# Antibody mutations against a Hymenobacter anti-anti-sigma factor

Target (residues written without a prefix): MDILKLSQPNVFVVSLRGKCEGEQGAKQLVDLLREATQKQAGTLWLLCQELTAIDFRAQQALLRHLPFLQQARIKLTLCGLQPAVQRQFEASGLNTLISLLPSEAYKGPRPILR

Starting Fv (heavy chain H:, light chain L:, each numbered sequentially): VH: QVQLQESGPGLVKPSETLSLTCTVSGFSISRFVWHWVRQAPGKGLEWLGVIPFGEDIYYNTPFTSRLTISVDTSKNQFSLKLSSVTAADTAVYYCARPYTPEGSHWGQGTLVTVSS VL: EIVLTQSPDFQSVTPKEKVTITCRASQSIMEYLHWYQQKPDQSPKLLIKHASQSVSGIPSRFSGSGSGTDFTLTINSLEAEDAATYYCQQVQVTTSTFGQGTKLEIK

Computed backbone of the complex, before any changes:
Amino acid sequence: MDILKLSQPNVFVVSLRGKCEGEQGAKQLVDLLREATQKQAGTLWLLCQELTAIDFRAQQALLRHLPFLQQARIKLTLCGLQPAVQRQFEASGLNTLISLLPSEAYKGPRPILR
Amino acid sequence: QVQLQESGPGLVKPSETLSLTCTVSGFSISRFVWHWVRQAPGKGLEWLGVIPFGEDIYYNTPFTSRLTISVDTSKNQFSLKLSSVTAADTAVYYCARPYTPEGSHWGQGTLVTVSS
Amino acid sequence: EIVLTQSPDFQSVTPKEKVTITCRASQSIMEYLHWYQQKPDQSPKLLIKHASQSVSGIPSRFSGSGSGTDFTLTINSLEAEDAATYYCQQVQVTTSTFGQGTKLEIK
């Protein structure tokens, strides 16, 4: 999975591209969540327009790390999920624990895409 | 179509254990986040616990000594046991998936009465 | 423990009026607050997620606002079918709480 980051005061923005699968995908995701905590970000945006897959292992890893984000007062938002991925989150009930927004609703700073 | 159905005895004696089962059809419980919620007659909703992906289980703090939630993935069921019940535990018990885009991801609820 | 206090407990309302229900948290919950509608003998129905986000299939007359400790559900032109009890819920991965409820009745 390819990752592009932008850090500003109180905001951490991460663009995710490709497939978040297997142990490596789950590890990449966990490392981003820990980095948000280290930066003391008030808001973490995951930009997902180019995220084509996220498997069950990566979703479990996300769920298991949410308590640490919530204790750190970090608001996590996933933005621009593709329809198939969004349906997976809705079916699992994660959409009540994690904010999911369409691309048009993104209100954070724009990362420079390469 | 996801469907949730609560089942169990409608009457439980004080000091005994209340036992309920939620049967899920249409989807695997190991793939979803599931909740238990109850509502005493004429009262508000009370959250009991959550079962993410049929693995980790988290309880509401007042219930941690009396409440056990368990999962049976082979039957696609999860269950609730509440020990040492009193009249205060009389309620409608719901199993739920908190996400409801179609408004249909709660069970119908089952009334459990705690009475001598 | 996070306590949610709703106001009012009860309100008698007229169709086509604007109705406002409040929910106050005992400590900051950021935007992790949901609103539910419950009609008699029915399961709760999700109306608003994450303080202000719309839910598919819910009429646009329902809206939510707020962040931190103070939250509001607004019904912009009440319809008779909106007579119900409304609950706010805070949700974290390992815990949740509900407000005590606000009952709306039609005059």

All structures and binding effects here are computed, not measured.

## L:Q53I

Q: L:Q53 hydrogen-bonds to S99 and rests against L101. Is the predicted effect of isoleucine on affinity positive, negative, or null?

A: Negative. The mutant cannot be placed reliably on the target, but isoleucine cannot make that hydrogen bond, a plausible cost.

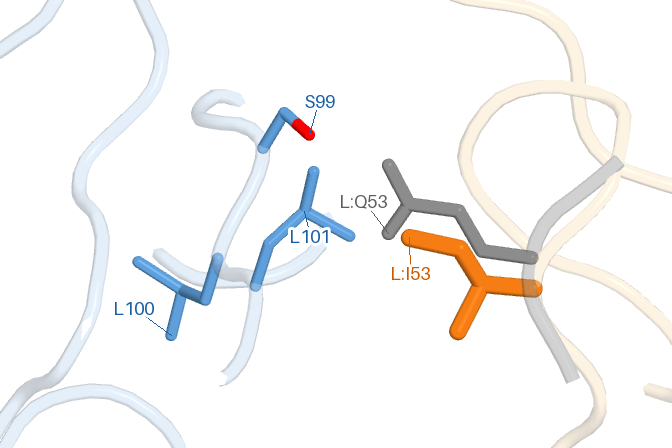
L:Q53I overlaid on the parent pose near S99, L100 and L101, with the old side chain gray, the new orange and target residues blue. Each close-up shows one of several predicted models, with close polar atoms joined by dashes; some don't hold up in repeat predictions, and the text doesn't count them.

## H:P52Y + H:P98D

Q: H:P52 touches L63, and H:P98 touches T96. In which direction do tyrosine and aspartate push predicted binding?

A: Downward. With no dependable model of the complex, neither mutation can be singled out from this result.

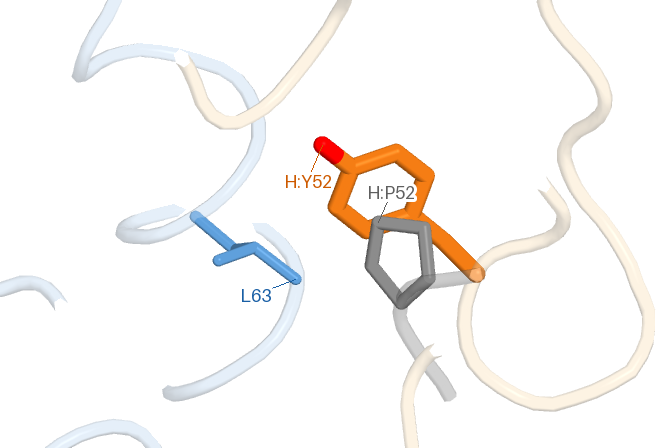
H:P52Y beside target L63.

## H:S30D + H:R97H

Q: H:S30 grazes F56, and H:R97 grazes A91. Is modelled binding better with aspartate and histidine, or not?

A: It is worse. The new arrangement is uncertain, and such faint original contacts do not explain the loss.

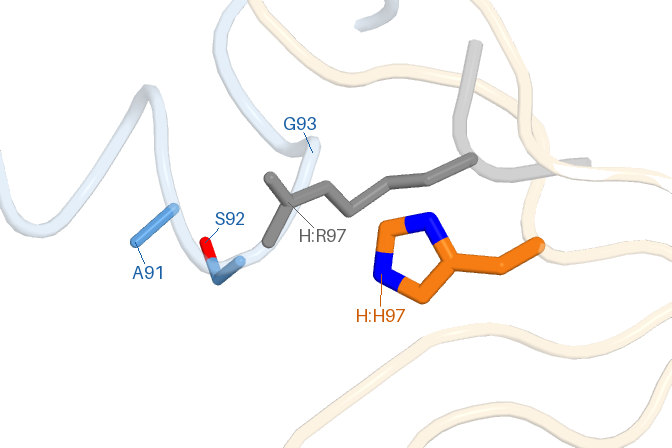
H:R97H near target A91, S92 and G93.

## L:K49S + L:V91H

Q: Framework residue L:K49 brushes N95, while L:V91 lies against L97. If built, would this mutant be expected to outbind the parent sequence?

A: Probably not; it would fall short. Its placement is unresolved. Polar histidine may suit the leucine poorly, though either mutation could be responsible.

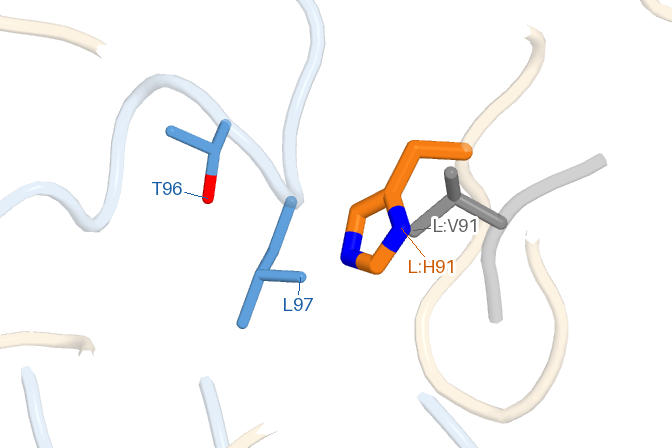
L:V91H beside target T96 and L97.

## H:R97K

Q: H:R97 only just reaches A91. Would ordering the lysine mutant give me a better predicted binder?

A: No, a worse one, with no clear binding geometry. Lysine keeps the charge, so arginine's shape or hydrogen bonding may matter.

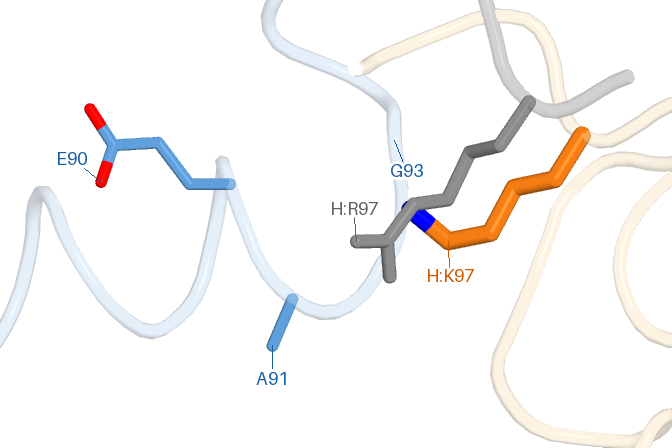
H:R97K near target E90, A91 and G93.

## H:P52Y

Q: H:P52, in CDR-H2, contacts L63. Is the computed effect of tyrosine alone positive, negative, or null?

A: Positive, and the mutant becomes the parent sequence. Tyrosine reaches both L63 and L97, probably covering this hydrophobic patch more fully. H:P101 now meets E90, while H:P98 leaves T96 and L:T94 leaves P67. The result points to H:P98D as the liability in the earlier pair.

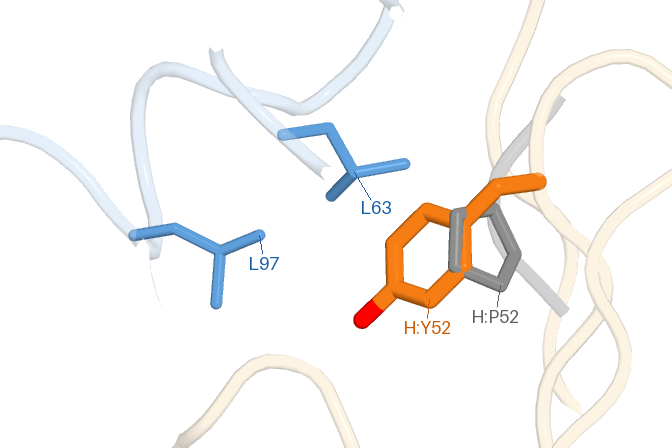
H:P52Y with target L63 and L97.

## H:Y52I + L:V93I

Q: H:Y52 and L:V93 both contact L63 and L97, and the valine also meets L66 and P67. Which way does isoleucine at both positions push predicted binding?

A: Sharply downward. No trustworthy structure emerges; losing the ring, crowding the valine's site, or both could be to blame.

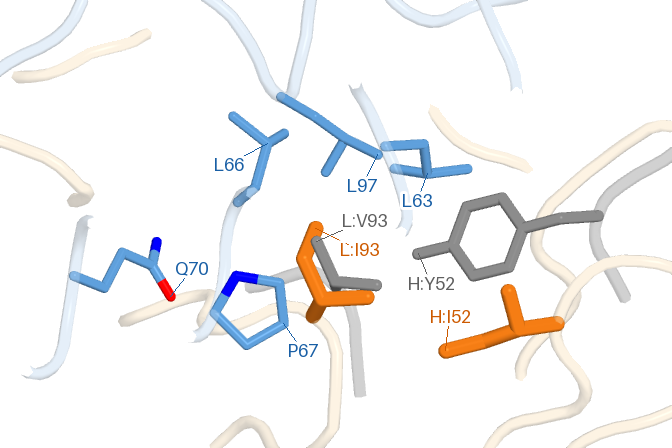
L:V93I and H:Y52I among target L63, L66, P67, Q70 and L97.

## H:E55Q + L:Q53S

Q: H:E55 hydrogen-bonds to Q60 and forms a salt bridge with R64; L:Q53 engages S99 and L101. Is predicted binding better with glutamine and serine, or not?

A: No, it is worse. H:Q55 hydrogen-bonds to Q60 and R64 but lacks the charge pairing, and L:S53 makes no lasting contact. Either loss could matter, as could packing lost elsewhere at A91, R73 and S99.

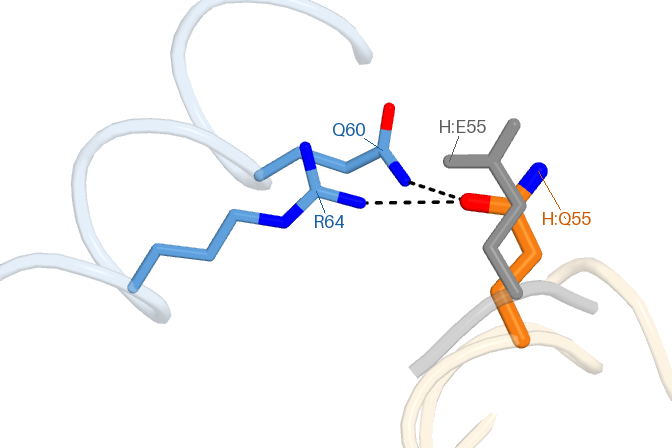
H:E55Q with target Q60 and R64.

## L:V93W

Q: L:V93, in CDR-L3, nestles among L63, L66, P67 and L97. Would a tryptophan mutant beat the parent sequence?

A: Probably not; it is predicted to fall far short. Its contacts cannot be assigned, but tryptophan is likely too bulky for this helical surface.

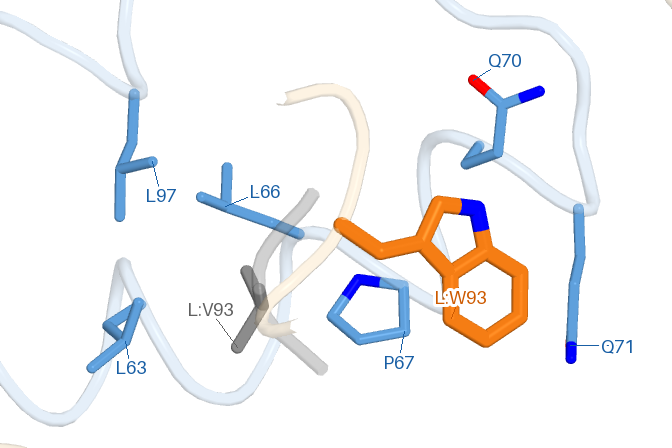
L:V93W among target L63, L66, P67, Q70, Q71 and L97.

## H:Y52R + L:V91I

Q: H:Y52 covers L63 and L97, and L:V91 also meets L97. Would ordering arginine and isoleucine here give me a better binder?

A: No, a much worse one by prediction, with no settled placement. A charge beside the leucines may be unfavorable, although L:V91I could contribute.

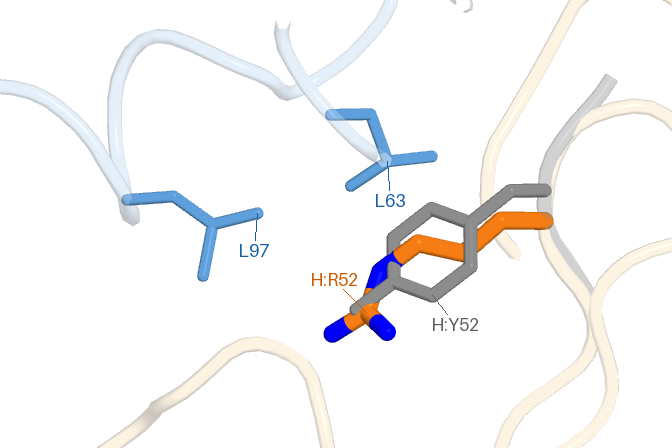
H:Y52R near target L63 and L97.

## H:F53W

Q: H:F53 sits against Q60, L63, S92 and L94. Is tryptophan's predicted effect on affinity positive, negative, or null?

A: About null, so the parent sequence stays. Tryptophan adds contacts with F56 and Q59 and a hydrogen bond to the S92 backbone. However, H:V33 loses its backbone bond to S92 and H:R97 releases A91, so gains and losses may cancel.

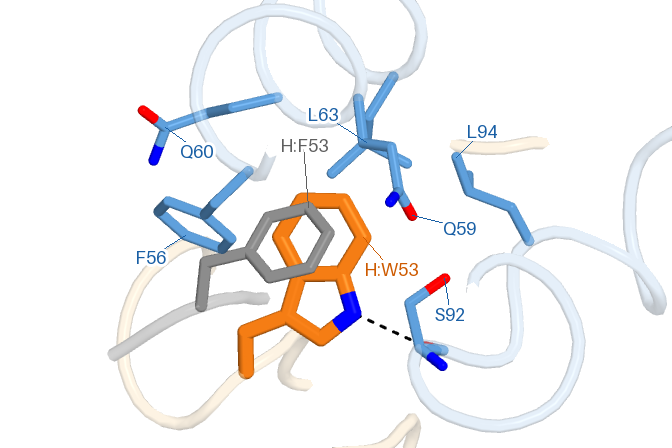
H:F53W among target F56, Q59, Q60, L63, S92 and L94.

## H:Y52M + L:M30S

Q: H:Y52 lies on L63 and L97, and L:M30 on R73. In which direction do methionine and serine push computed binding?

A: Steeply downward. The bound geometry is unclear. Flexible methionine may replace the ring poorly, or serine may be too short to reach R73.

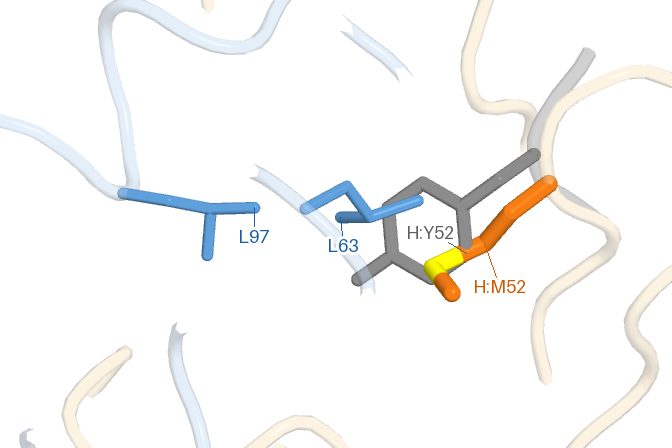
H:Y52M overlaid on the parent pose near target L63 and L97.

## H:R31T + L:Q53S

Q: H:R31 skims S92, while L:Q53 bonds to S99 and touches L101. Is modelled binding better with threonine and serine, or not?

A: It is far worse, and no reliable complex is obtained. Every replacement of L:Q53 so far accompanies a decline, but H:R31T may share the blame.

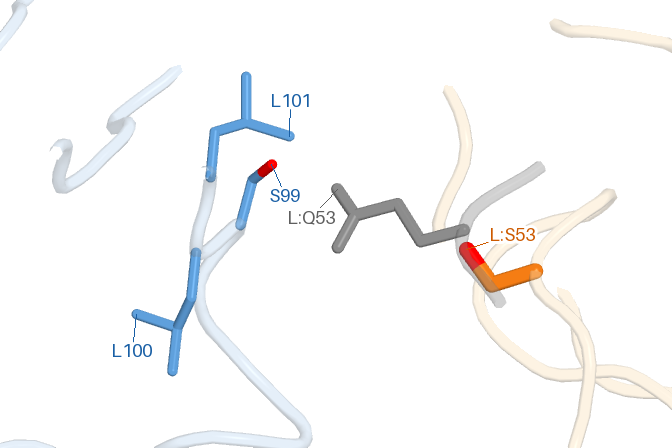
L:Q53S near target S99, L100 and L101.

## H:V33I + L:V91L

Q: H:V33 shares a backbone hydrogen bond with S92, and L:V91 contacts L97. Would a mutant with isoleucine and leucine be expected to outbind the parent sequence?

A: Most likely, yes, by a wide margin, and both mutations are carried forward. H:I33 keeps the backbone bond and fits against S92, G93 and L94, while L:L91 spans T96 and L97. Nearby, L:Y32 and L:V93 gain contact with Q70. Slightly larger hydrophobic side chains probably fill gaps, though their contributions cannot be separated.

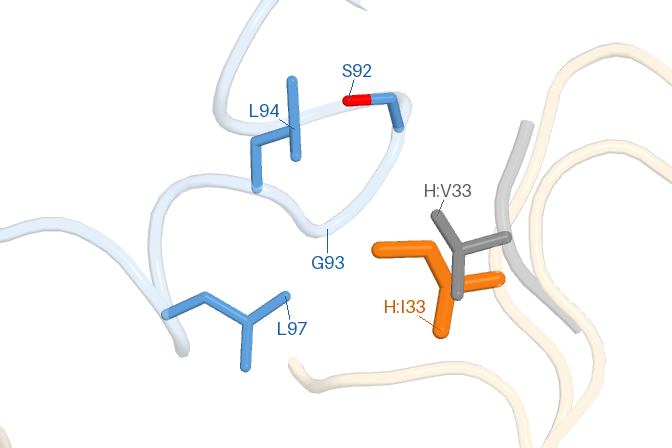
H:V33I with target S92, G93, L94 and L97.

## L:M30I + L:E31D

Q: In CDR-L1, L:M30 touches R73 and K75, and L:E31 forms a salt bridge with K75. Would ordering this mutant give me a better predicted binder?

A: Yes, and it becomes the parent sequence. L:I30 keeps the same partners, and L:D31 retains the salt bridge while also resting against K75. Shorter, less flexible side chains may cost less to hold in place, but neither is tested alone.

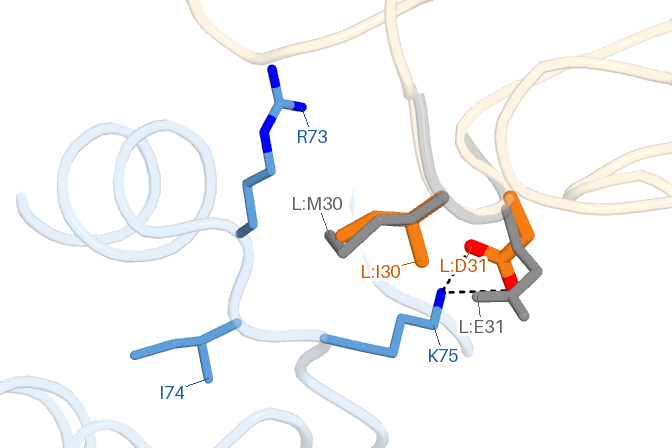
L:M30I and L:E31D with target R73, I74 and K75.

## H:Y99H + L:Y32S

Q: H:Y99 lightly brushes E90, N95 and T96, and L:Y32 leans on Q70. Is the modelled effect of histidine and serine positive, negative, or null?

A: Negative. H:H99 keeps the same faint contacts, L:S32 has no stable partner, and L:S28 loses its backbone bond to R73. The light-chain losses offer a possible explanation without clearing H:Y99H.

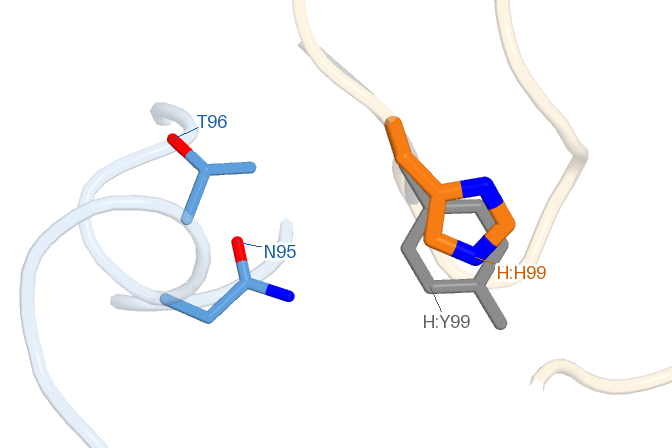
H:Y99H near target N95 and T96.

## L:Y32F

Q: L:Y32 rests against Q70, and phenylalanine removes only its hydroxyl. Which way does that push predicted binding?

A: Far downward. The ring now contacts T96, L97, I98 and S99. Despite some gains elsewhere, H:F53 loses Q60, and H:P98 loses G93 and T96. The hydroxyl may keep the ring in a position that suits the wider interface.

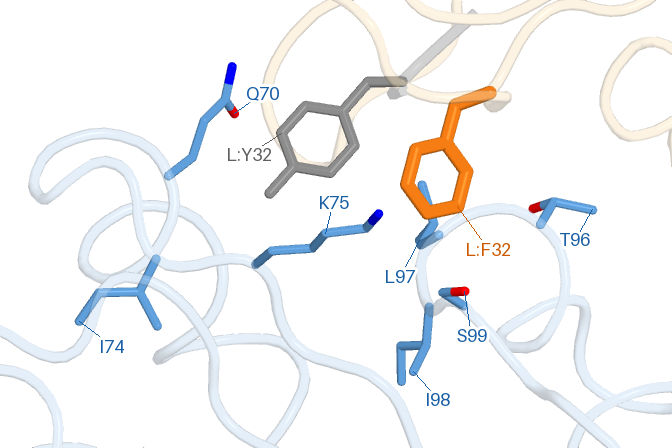
L:Y32F among target Q70, I74, K75 and T96 through S99.

## What this target wants from a binder

The best design carries H:V33I + H:P52Y + L:M30I + L:E31D + L:V91L. It is predicted to bind far better than the start, with a confidently modelled interface.

Final sequence: VH: QVQLQESGPGLVKPSETLSLTCTVSGFSISRFIWHWVRQAPGKGLEWLGVIYFGEDIYYNTPFTSRLTISVDTSKNQFSLKLSSVTAADTAVYYCARPYTPEGSHWGQGTLVTVSS VL: EIVLTQSPDFQSVTPKEKVTITCRASQSIIDYLHWYQQKPDQSPKLLIKHASQSVSGIPSRFSGSGSGTDFTLTINSLEAEDAATYYCQQLQVTTSTFGQGTKLEIK

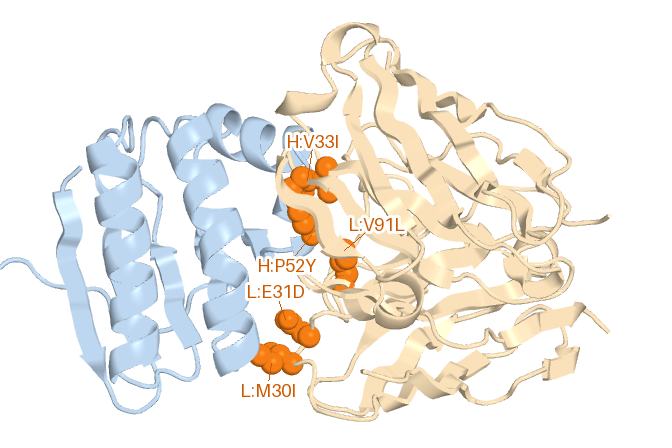
The final complex, with the target pale blue, the binder pale orange and side chains that differ from the start as orange spheres.

The predictions favor closely fitted hydrophobic cover over the target's helical L63, L94 and L97: tyrosine at H:52, phenylalanine or tryptophan at H:53, the pair H:I33 and L:L91, and a small valine at L:93.

Around that core, they favor acidic H:E55 and H:D56 facing R64, and L:D31, alongside L:I30, facing K75. Hydrogen bonds run from H:I33, H:R97, L:H34 and L:H50 to the target backbone, and from L:Q53 to S99.

Single mutations argue against tryptophan at L:93, isoleucine at L:53, and even the conservative H:R97K and L:Y32F. Paired mutations suggest, less firmly, avoiding aspartate at H:98, a nonaromatic residue at H:52, or a neutral one at H:55.